Nanobody edits against a bacterial DUF2442 domain-containing protein

How can one small binder satisfy charged side chains, greasy patches and bare backbone all at once? This site on a bacterial DUF2442 domain-containing protein offers all three: charges at Asp36, Lys37, Arg38 and Glu71, nonpolar surface at Ile32, Phe41 and Tyr72, and accessible peptide groups from Trp91 to Ala95.

The target: MLSINSAKYADKYNLQLTFNNGREGMVNLEDIVLKDKRKIFLKLKDISNFKNFKVDHSTVVWFNELDLAPEYLFYLAFKEDKNLQGQFKKWGYIA

The starting nanobody: QVQLQESGGGLVQPGGSLRLSCAASGTISSFLIMGWYRQAPGKERELVASIFSSGGTNYAESVEGRFTISRDNVKNTLYLQMNSLKPEDTAMYYCRDDVTNSWGQGTQVTVSS

Every structure here, and every verdict on whether binding rises, falls or holds, is computed rather than measured. Residues are numbered sequentially along each chain, not by an antibody scheme. Each round edits the binder and is compared with the incumbent, the best design so far.

Round 1. F52R+R96M replaces a CDR2 ring lying against target Tyr93, Ile94 and Ala95, and a CDR3 arginine salt-bridged to target Glu71. How would this change engagement? It is predicted to weaken sharply, and no reliable binding arrangement emerges. Losing a nonpolar contact and a charge pair together may be too much, though their shares cannot be separated.

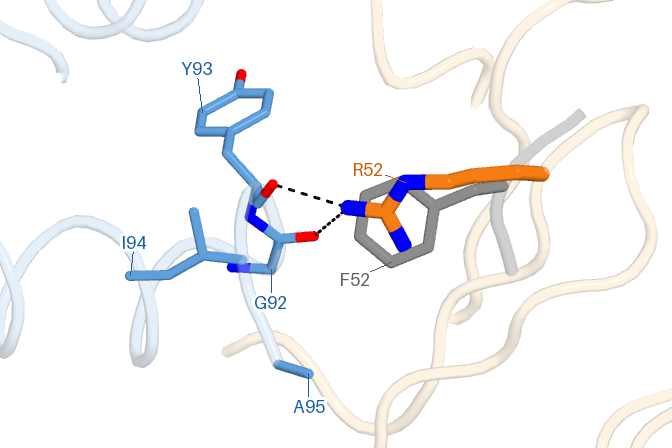
F52R beside target Gly92 to Ala95, with the old side chain gray, the new one orange and target residues blue. These views use one predicted model apiece and draw its polar contacts as dashes; the text counts only contacts that most of the models share.

Round 2. S30R+F52M changes the same ring and a CDR1 serine that hydrogen-bonds to target Asp36 and touches Lys37. Does binding go up, down or stay flat? Far down, in the prediction, with the binder's placement uncertain. The new arginine may be repelled by target Lys37 and Arg38, and methionine lacks a flat face, but neither edit is tested alone.

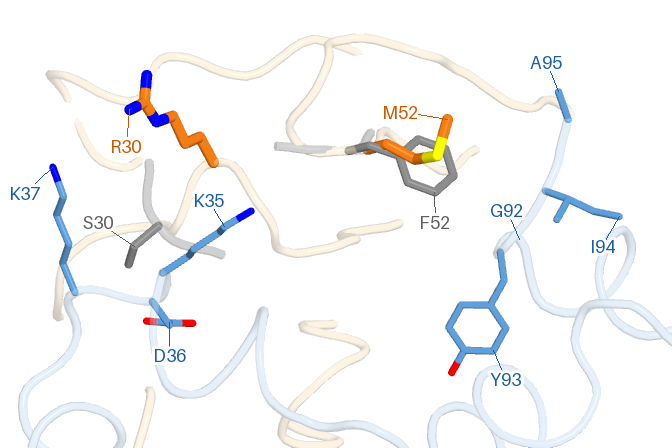
S30R+F52M with target Lys35 to Lys37 and Gly92 to Ala95.

Round 3. D98H replaces a CDR3 aspartate that touches target Tyr93 and hydrogen-bonds to it through the binder's backbone. Is binding diminished? No, it is predicted to be enhanced, and this variant becomes the incumbent. His98 keeps both interactions and reaches target Gly92, although binder Leu47 leaves target Lys90. A largely neutral side chain probably suits this spot better than a carboxylate with no charged partner.

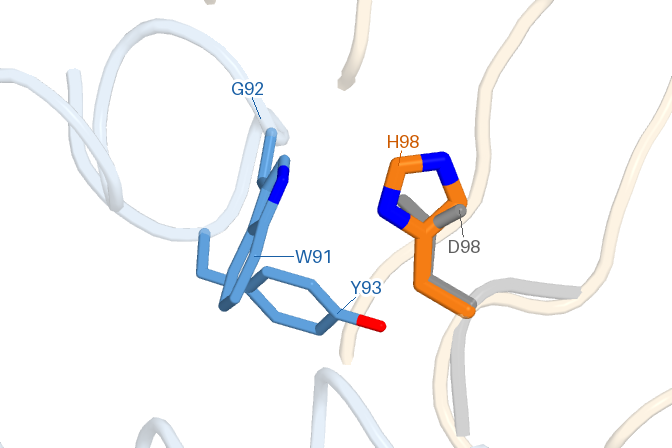
D98H beside target Trp91, Gly92 and Tyr93.

Round 4. S30D alters the serine that, in the incumbent, touches target Asp36 and hydrogen-bonds to the backbone of Lys37. Is it likely to improve, impair or maintain binding? It is expected to roughly maintain it, so the incumbent stays. Asp30 rests against target Lys37 without the hydrogen bond. Attraction to the nearby positive charges may offset that loss.

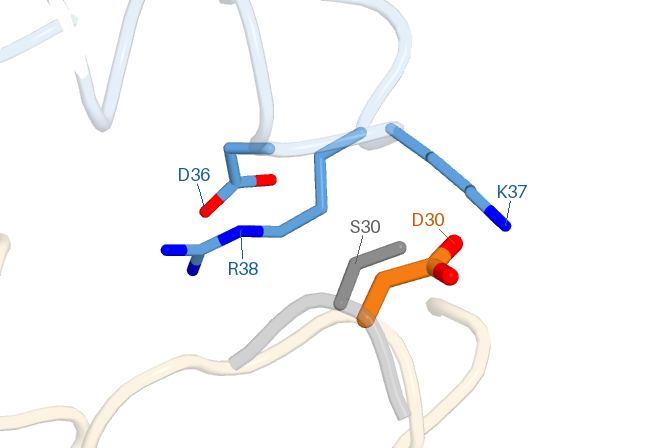
S30D beside target Asp36, Lys37 and Arg38.

Round 5. F31L swaps out a CDR1 ring that leans on target Arg38. Will the target be held less tightly? Yes, less tightly, as modelled. Leu31 still touches that arginine, while binder Gln1 loses a hydrogen bond to the backbone of target Glu65. An aromatic face can attract arginine's positive charge in a way leucine cannot, which may explain the drop.

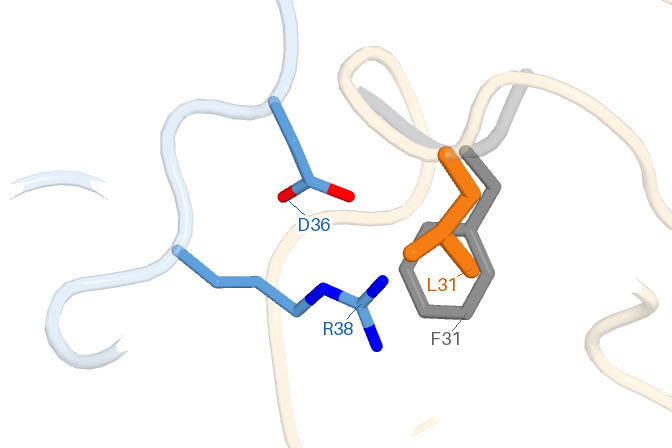
F31L near target Asp36 and Arg38.

Round 6. N101Y replaces a CDR3 asparagine whose backbone pairs with that of target Asp67. What happens to engagement? It is predicted to weaken. Tyr101 keeps the pairing and adds contact with target Thr59, Asp67 and Pro70, but binder Gln1 and Ser30 lose hydrogen bonds to target Glu65 and Lys37. Fitting the ring may shift the binder at a cost elsewhere.

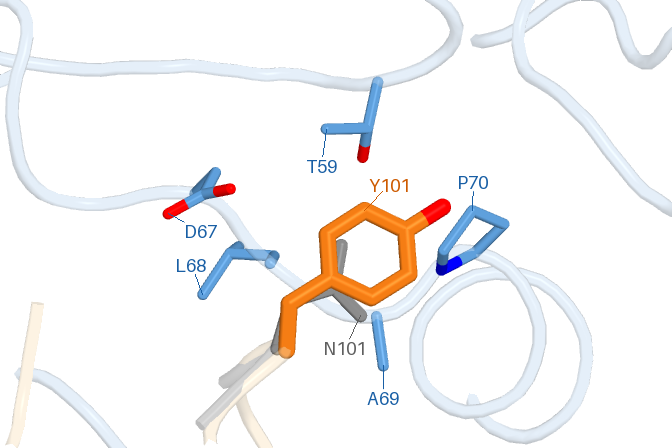
N101Y among target Thr59 and Asp67 to Pro70.

Round 7. F52V+R96E changes the ring against target Tyr93 to Ala95 and the arginine paired with target Glu71. Is binding up, down or flat? Down, by prediction. Val52 no longer reaches target Ala95, Glu96 finds no lasting partner, and contacts elsewhere are both gained and lost. Charge reversal near Glu71 is a plausible cause, though the smaller side chain at 52 may contribute.

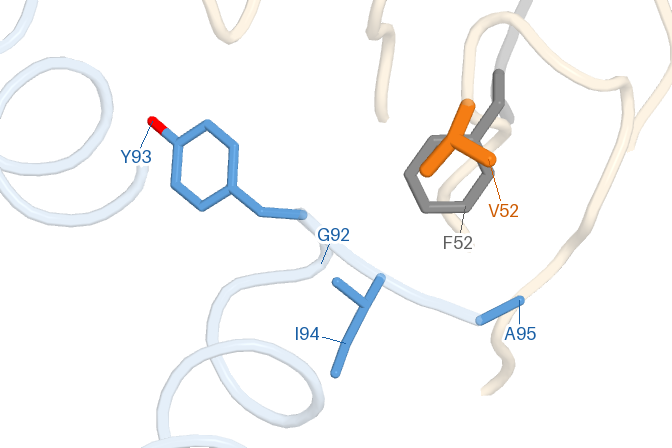
F52V beside target Gly92 to Ala95.

Round 8. L32R+N58I replaces a CDR1 leucine touching target Ile32, and a CDR2 asparagine that hydrogen-bonds to the backbone of target Lys89 and touches Ala95. Is binding diminished? Yes, greatly, in the model. Arg32 gains a salt bridge to target Asp31, and Ile58 meets target Gly92, Ile94 and Ala95. However, binder position 58 loses its hydrogen bond and Ser30 loses its hold on target Asp36 and Lys37. Those losses may outweigh the gains, with neither edit singled out.

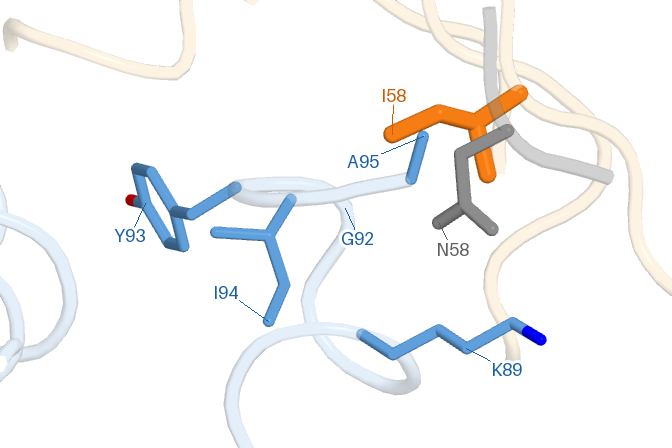
N58I beside target Lys89 and Gly92 to Ala95.

Round 9. F31L+R96N alters the ring on target Arg38 and the partner of target Glu71. Should binding improve, suffer or hold? It is expected to suffer. Leu31 stays against the arginine, but Asn96 makes no consistent contact. F31L alone already lowers predicted binding, so the cost of the missing salt bridge is unclear.

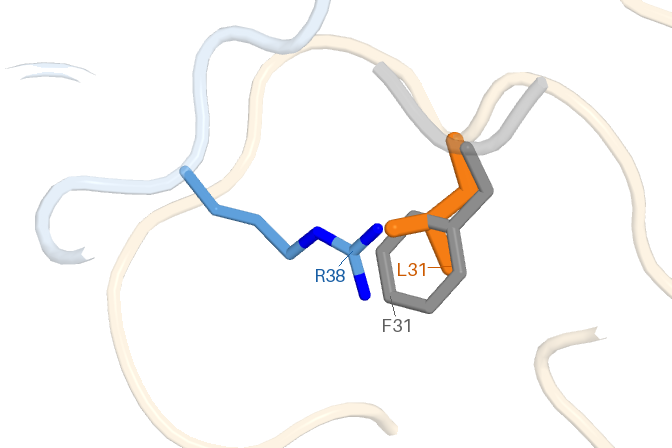
F31L beside target Arg38.

Round 10. N58T shortens the side chain that bonds to the backbone of target Lys89 and touches Ala95. Will the target be bound less tightly? Yes, according to the prediction. Thr58 keeps the Ala95 contact but loses the hydrogen bond, and binder Gln1 loses one to target Glu65. Threonine is polar, yet probably lacks the reach and geometry of asparagine's amide.

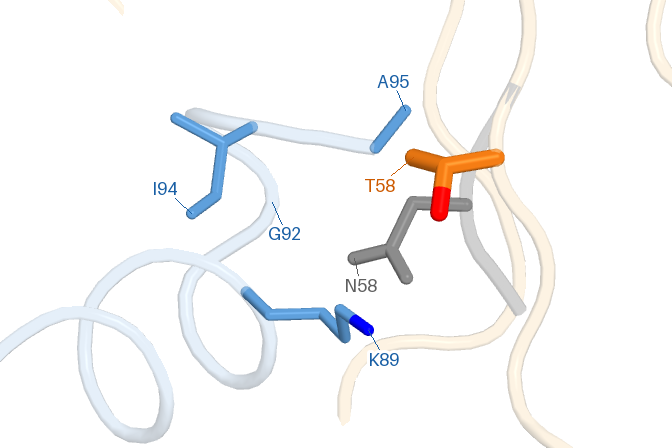
N58T near target Lys89, Gly92, Ile94 and Ala95.

Round 11. V99W enlarges a CDR3 valine that nestles against target Ile32 and Tyr72 and pairs backbones with Ala69. How does engagement change? It is predicted to weaken greatly. Trp99 retains those contacts and reaches target Asp36, while binder Ser30 loses target Asp36 and Lys37. The bulky indole may crowd the site and displace neighboring CDR1.

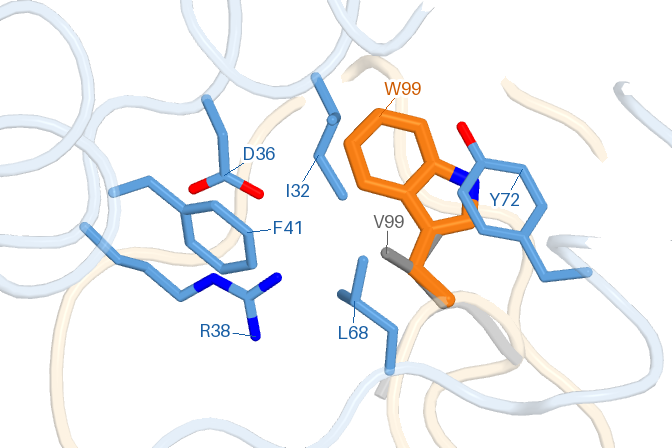
V99W among target Ile32, Asp36, Arg38, Phe41, Leu68 and Tyr72.

Round 12. D97W+V99W changes that same valine and the CDR3 aspartate salt-bridged to target Arg38. Does binding go up, down or stay flat? Computed binding goes far down, and the model cannot place the binder reliably. V99W is very costly by itself, and a second indole in place of a charge pair probably adds to the difficulty.

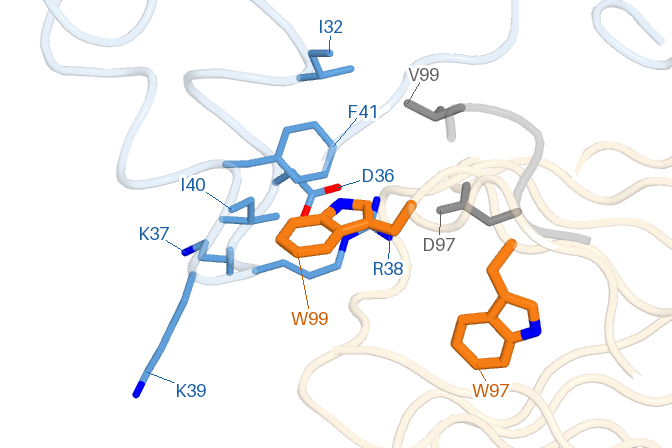
D97W+V99W laid onto the earlier design's pose, near target Ile32 and Asp36 to Phe41.

Round 13. D97S+T100G alters the partner of target Arg38 and a CDR3 threonine touching target Phe41. Is binding diminished? Yes, severely in the prediction, with no dependable arrangement of the complex. Serine lacks the charge, and glycine lacks a side chain and may loosen the loop. Either edit could be responsible.

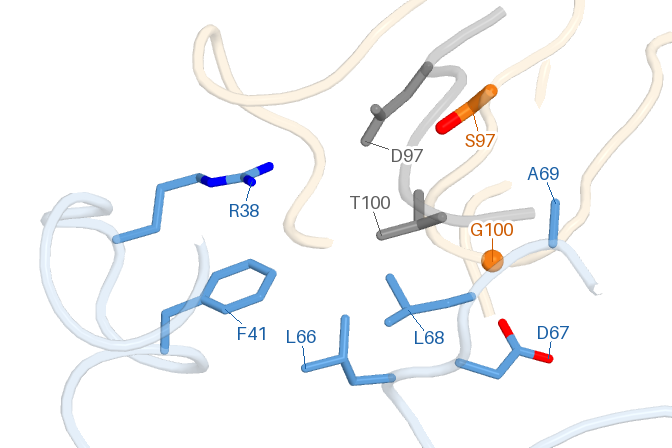
D97S+T100G near target Arg38, Phe41 and Leu66 to Ala69.

Round 14. H98Y+V99Y replaces the histidine against target Gly92 and Tyr93 and the valine against target Ile32 and Tyr72. Is binding likely to improve, suffer or hold? It is expected to suffer badly. Tyr98 loses Gly92, but the pair's other contacts persist, so contacts explain little. Crowding at 99 would fit the tryptophan result, although Tyr98 may share the blame.

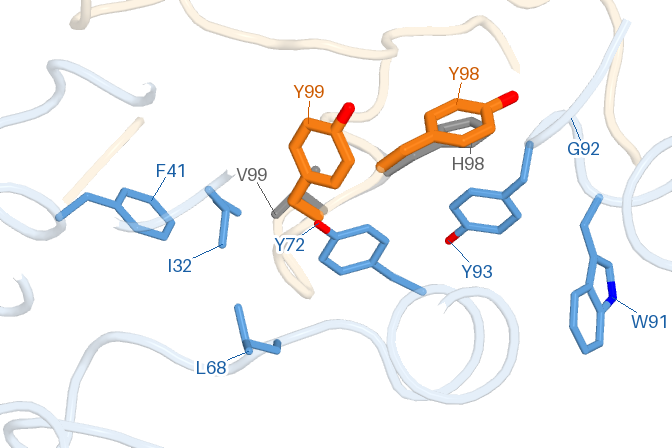
H98Y+V99Y among target Ile32, Phe41, Tyr72 and Trp91 to Tyr93.

Round 15. D97Y changes only the aspartate paired with target Arg38. Will the target be held less tightly? Yes, as modelled. Tyr97 hydrogen-bonds to target Asp36 and Arg38 and touches Phe41, but its position's salt bridge is gone. Binder Arg96 also parts from target Glu71, and Thr100 from Phe41. The new contacts apparently cannot repay the lost charge pairing.

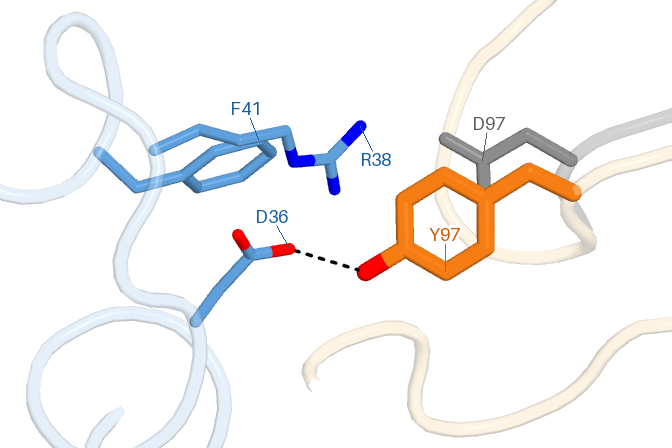
D97Y beside target Asp36, Arg38 and Phe41.

Round 16. L32Y+F52Y replaces the leucine touching target Ile32 and the ring against target Tyr93 to Ala95. How would engagement change? It is predicted to strengthen, and both edits enter the incumbent. Tyr32 spreads over target Asp31, Ile32, Lys35 and Asp36, with its backbone bonding to Asp36. Tyr52 gives up Ile94 and Ala95 but hydrogen-bonds to the backbone of target Tyr93, and binder Ser30 now pairs backbones with target Lys37. Broader coverage and new polar bonds both plausibly help, so the credit belongs to the pair.

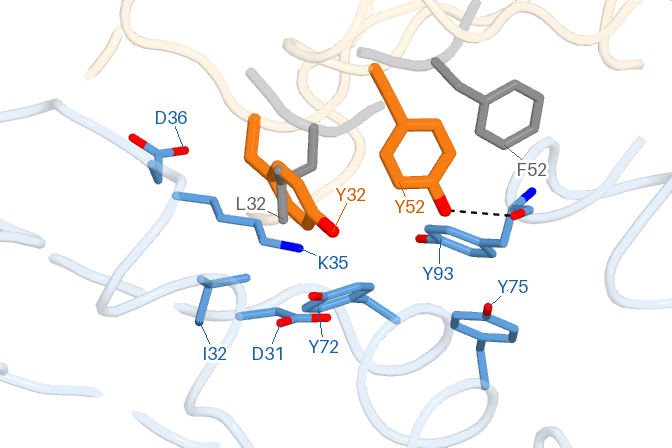
L32Y+F52Y with target Asp31, Ile32, Lys35, Asp36, Tyr72, Tyr75 and Tyr93.

Round 17. F31Q+N58V changes the ring on target Arg38 and the asparagine that now bonds to the backbone of target Gly92 and Ala95. Is binding up, down or flat? Far down, by prediction, and the binder's position becomes uncertain. Losing both the aromatic face and the amide probably compounds the weaknesses seen in rounds 5 and 10.

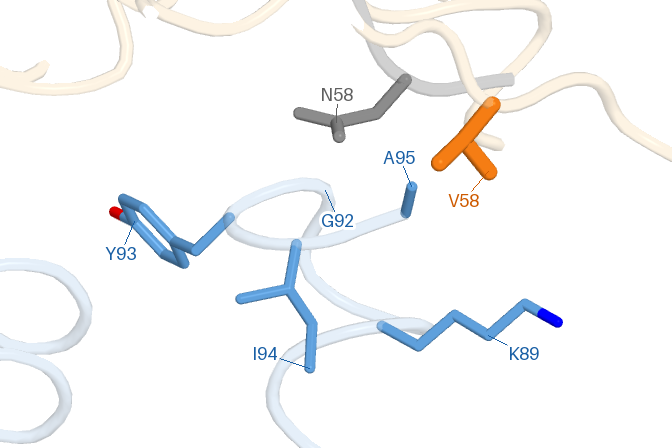
N58V beside target Lys89 and Gly92 to Ala95.

Round 18. Y32L+I33V reverts the tyrosine covering target Asp31, Ile32, Lys35 and Asp36, and trims a CDR1 isoleucine touching target Tyr72 and Tyr93. Is binding diminished? Yes, greatly, as computed. Leu32 keeps no stable contact, Val33 retains only Tyr93, and binder Ser30 loses its backbone pairing with target Lys37. CDR1 seems to need this bulk, though the two edits cannot be weighed separately.

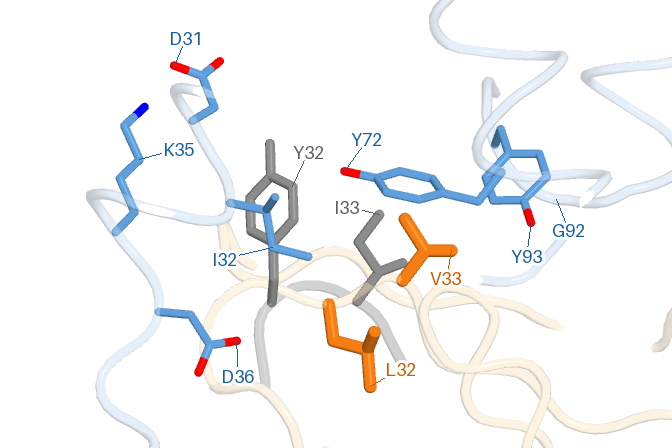
Y32L+I33V among target Asp31, Ile32, Lys35, Asp36, Tyr72 and Tyr93.

Round 19. S30D+H98L replaces the serine against target Lys37 and Arg38, and the histidine that now touches target Tyr93 and bonds to the backbone of Trp91. Should binding improve, suffer or hold? It is expected to improve, giving a new incumbent. Asp30 keeps the serine's contacts. Leu98 drops the Trp91 bond but lies against target Gly92 and Tyr93, keeping the binder's backbone bond to Tyr93. S30D was neutral earlier, which hints that leucine's nonpolar fit matters, but neither edit is isolated in this incumbent.

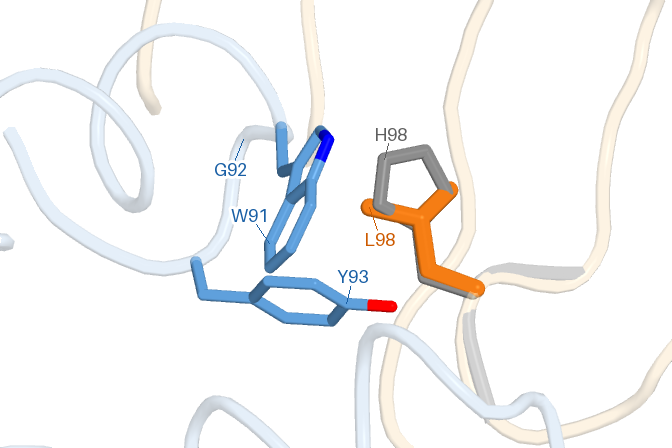
H98L beside target Trp91, Gly92 and Tyr93.

The best design overall carries S30D+L32Y+F52Y+D98L. It is predicted to bind far better than the start, and its interface is modelled with confidence.

Its sequence: QVQLQESGGGLVQPGGSLRLSCAASGTISDFYIMGWYRQAPGKERELVASIYSSGGTNYAESVEGRFTISRDNVKNTLYLQMNSLKPEDTAMYYCRDLVTNSWGQGTQVTVSS

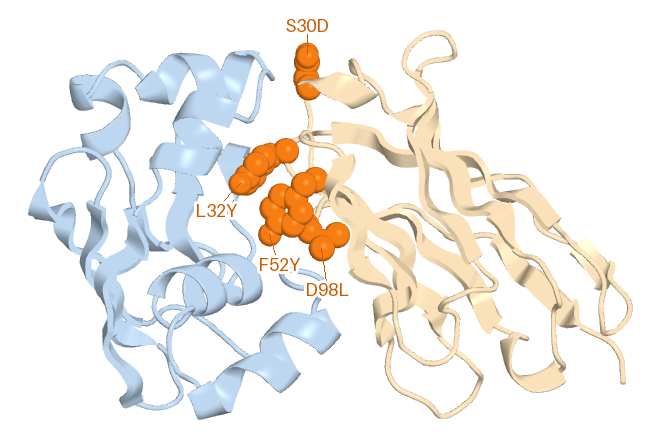
The final complex, with the target pale blue, the binder pale orange and side chains that differ from the start as orange spheres.

So what does this target want from a binder? In CDR1, the predictions favor an aromatic ring at 31 against target Arg38, and Tyr32 with Ile33 covering the surface from target Ile32 and Asp36 to Tyr72 and Tyr93. Position 30 accepts serine or aspartate.

Along target Trp91 to Ala95, they favor side chains that hydrogen-bond to backbone, particularly Asn58 and Tyr52, alongside the unedited Tyr37 and Ser50. In CDR3, they favor Asp97 opposite target Arg38, an uncharged residue such as leucine at 98, and compact Val99. Arg96 opposite target Glu71 and Thr100 against target Phe41 look worth keeping, though neither is edited alone.

The predictions argue against large rings at 99 or 101, giving up the amide at 58, and trading a salt bridge for bulk. At this site, extra contacts often come with weaker modelled binding when existing polar bonds are lost.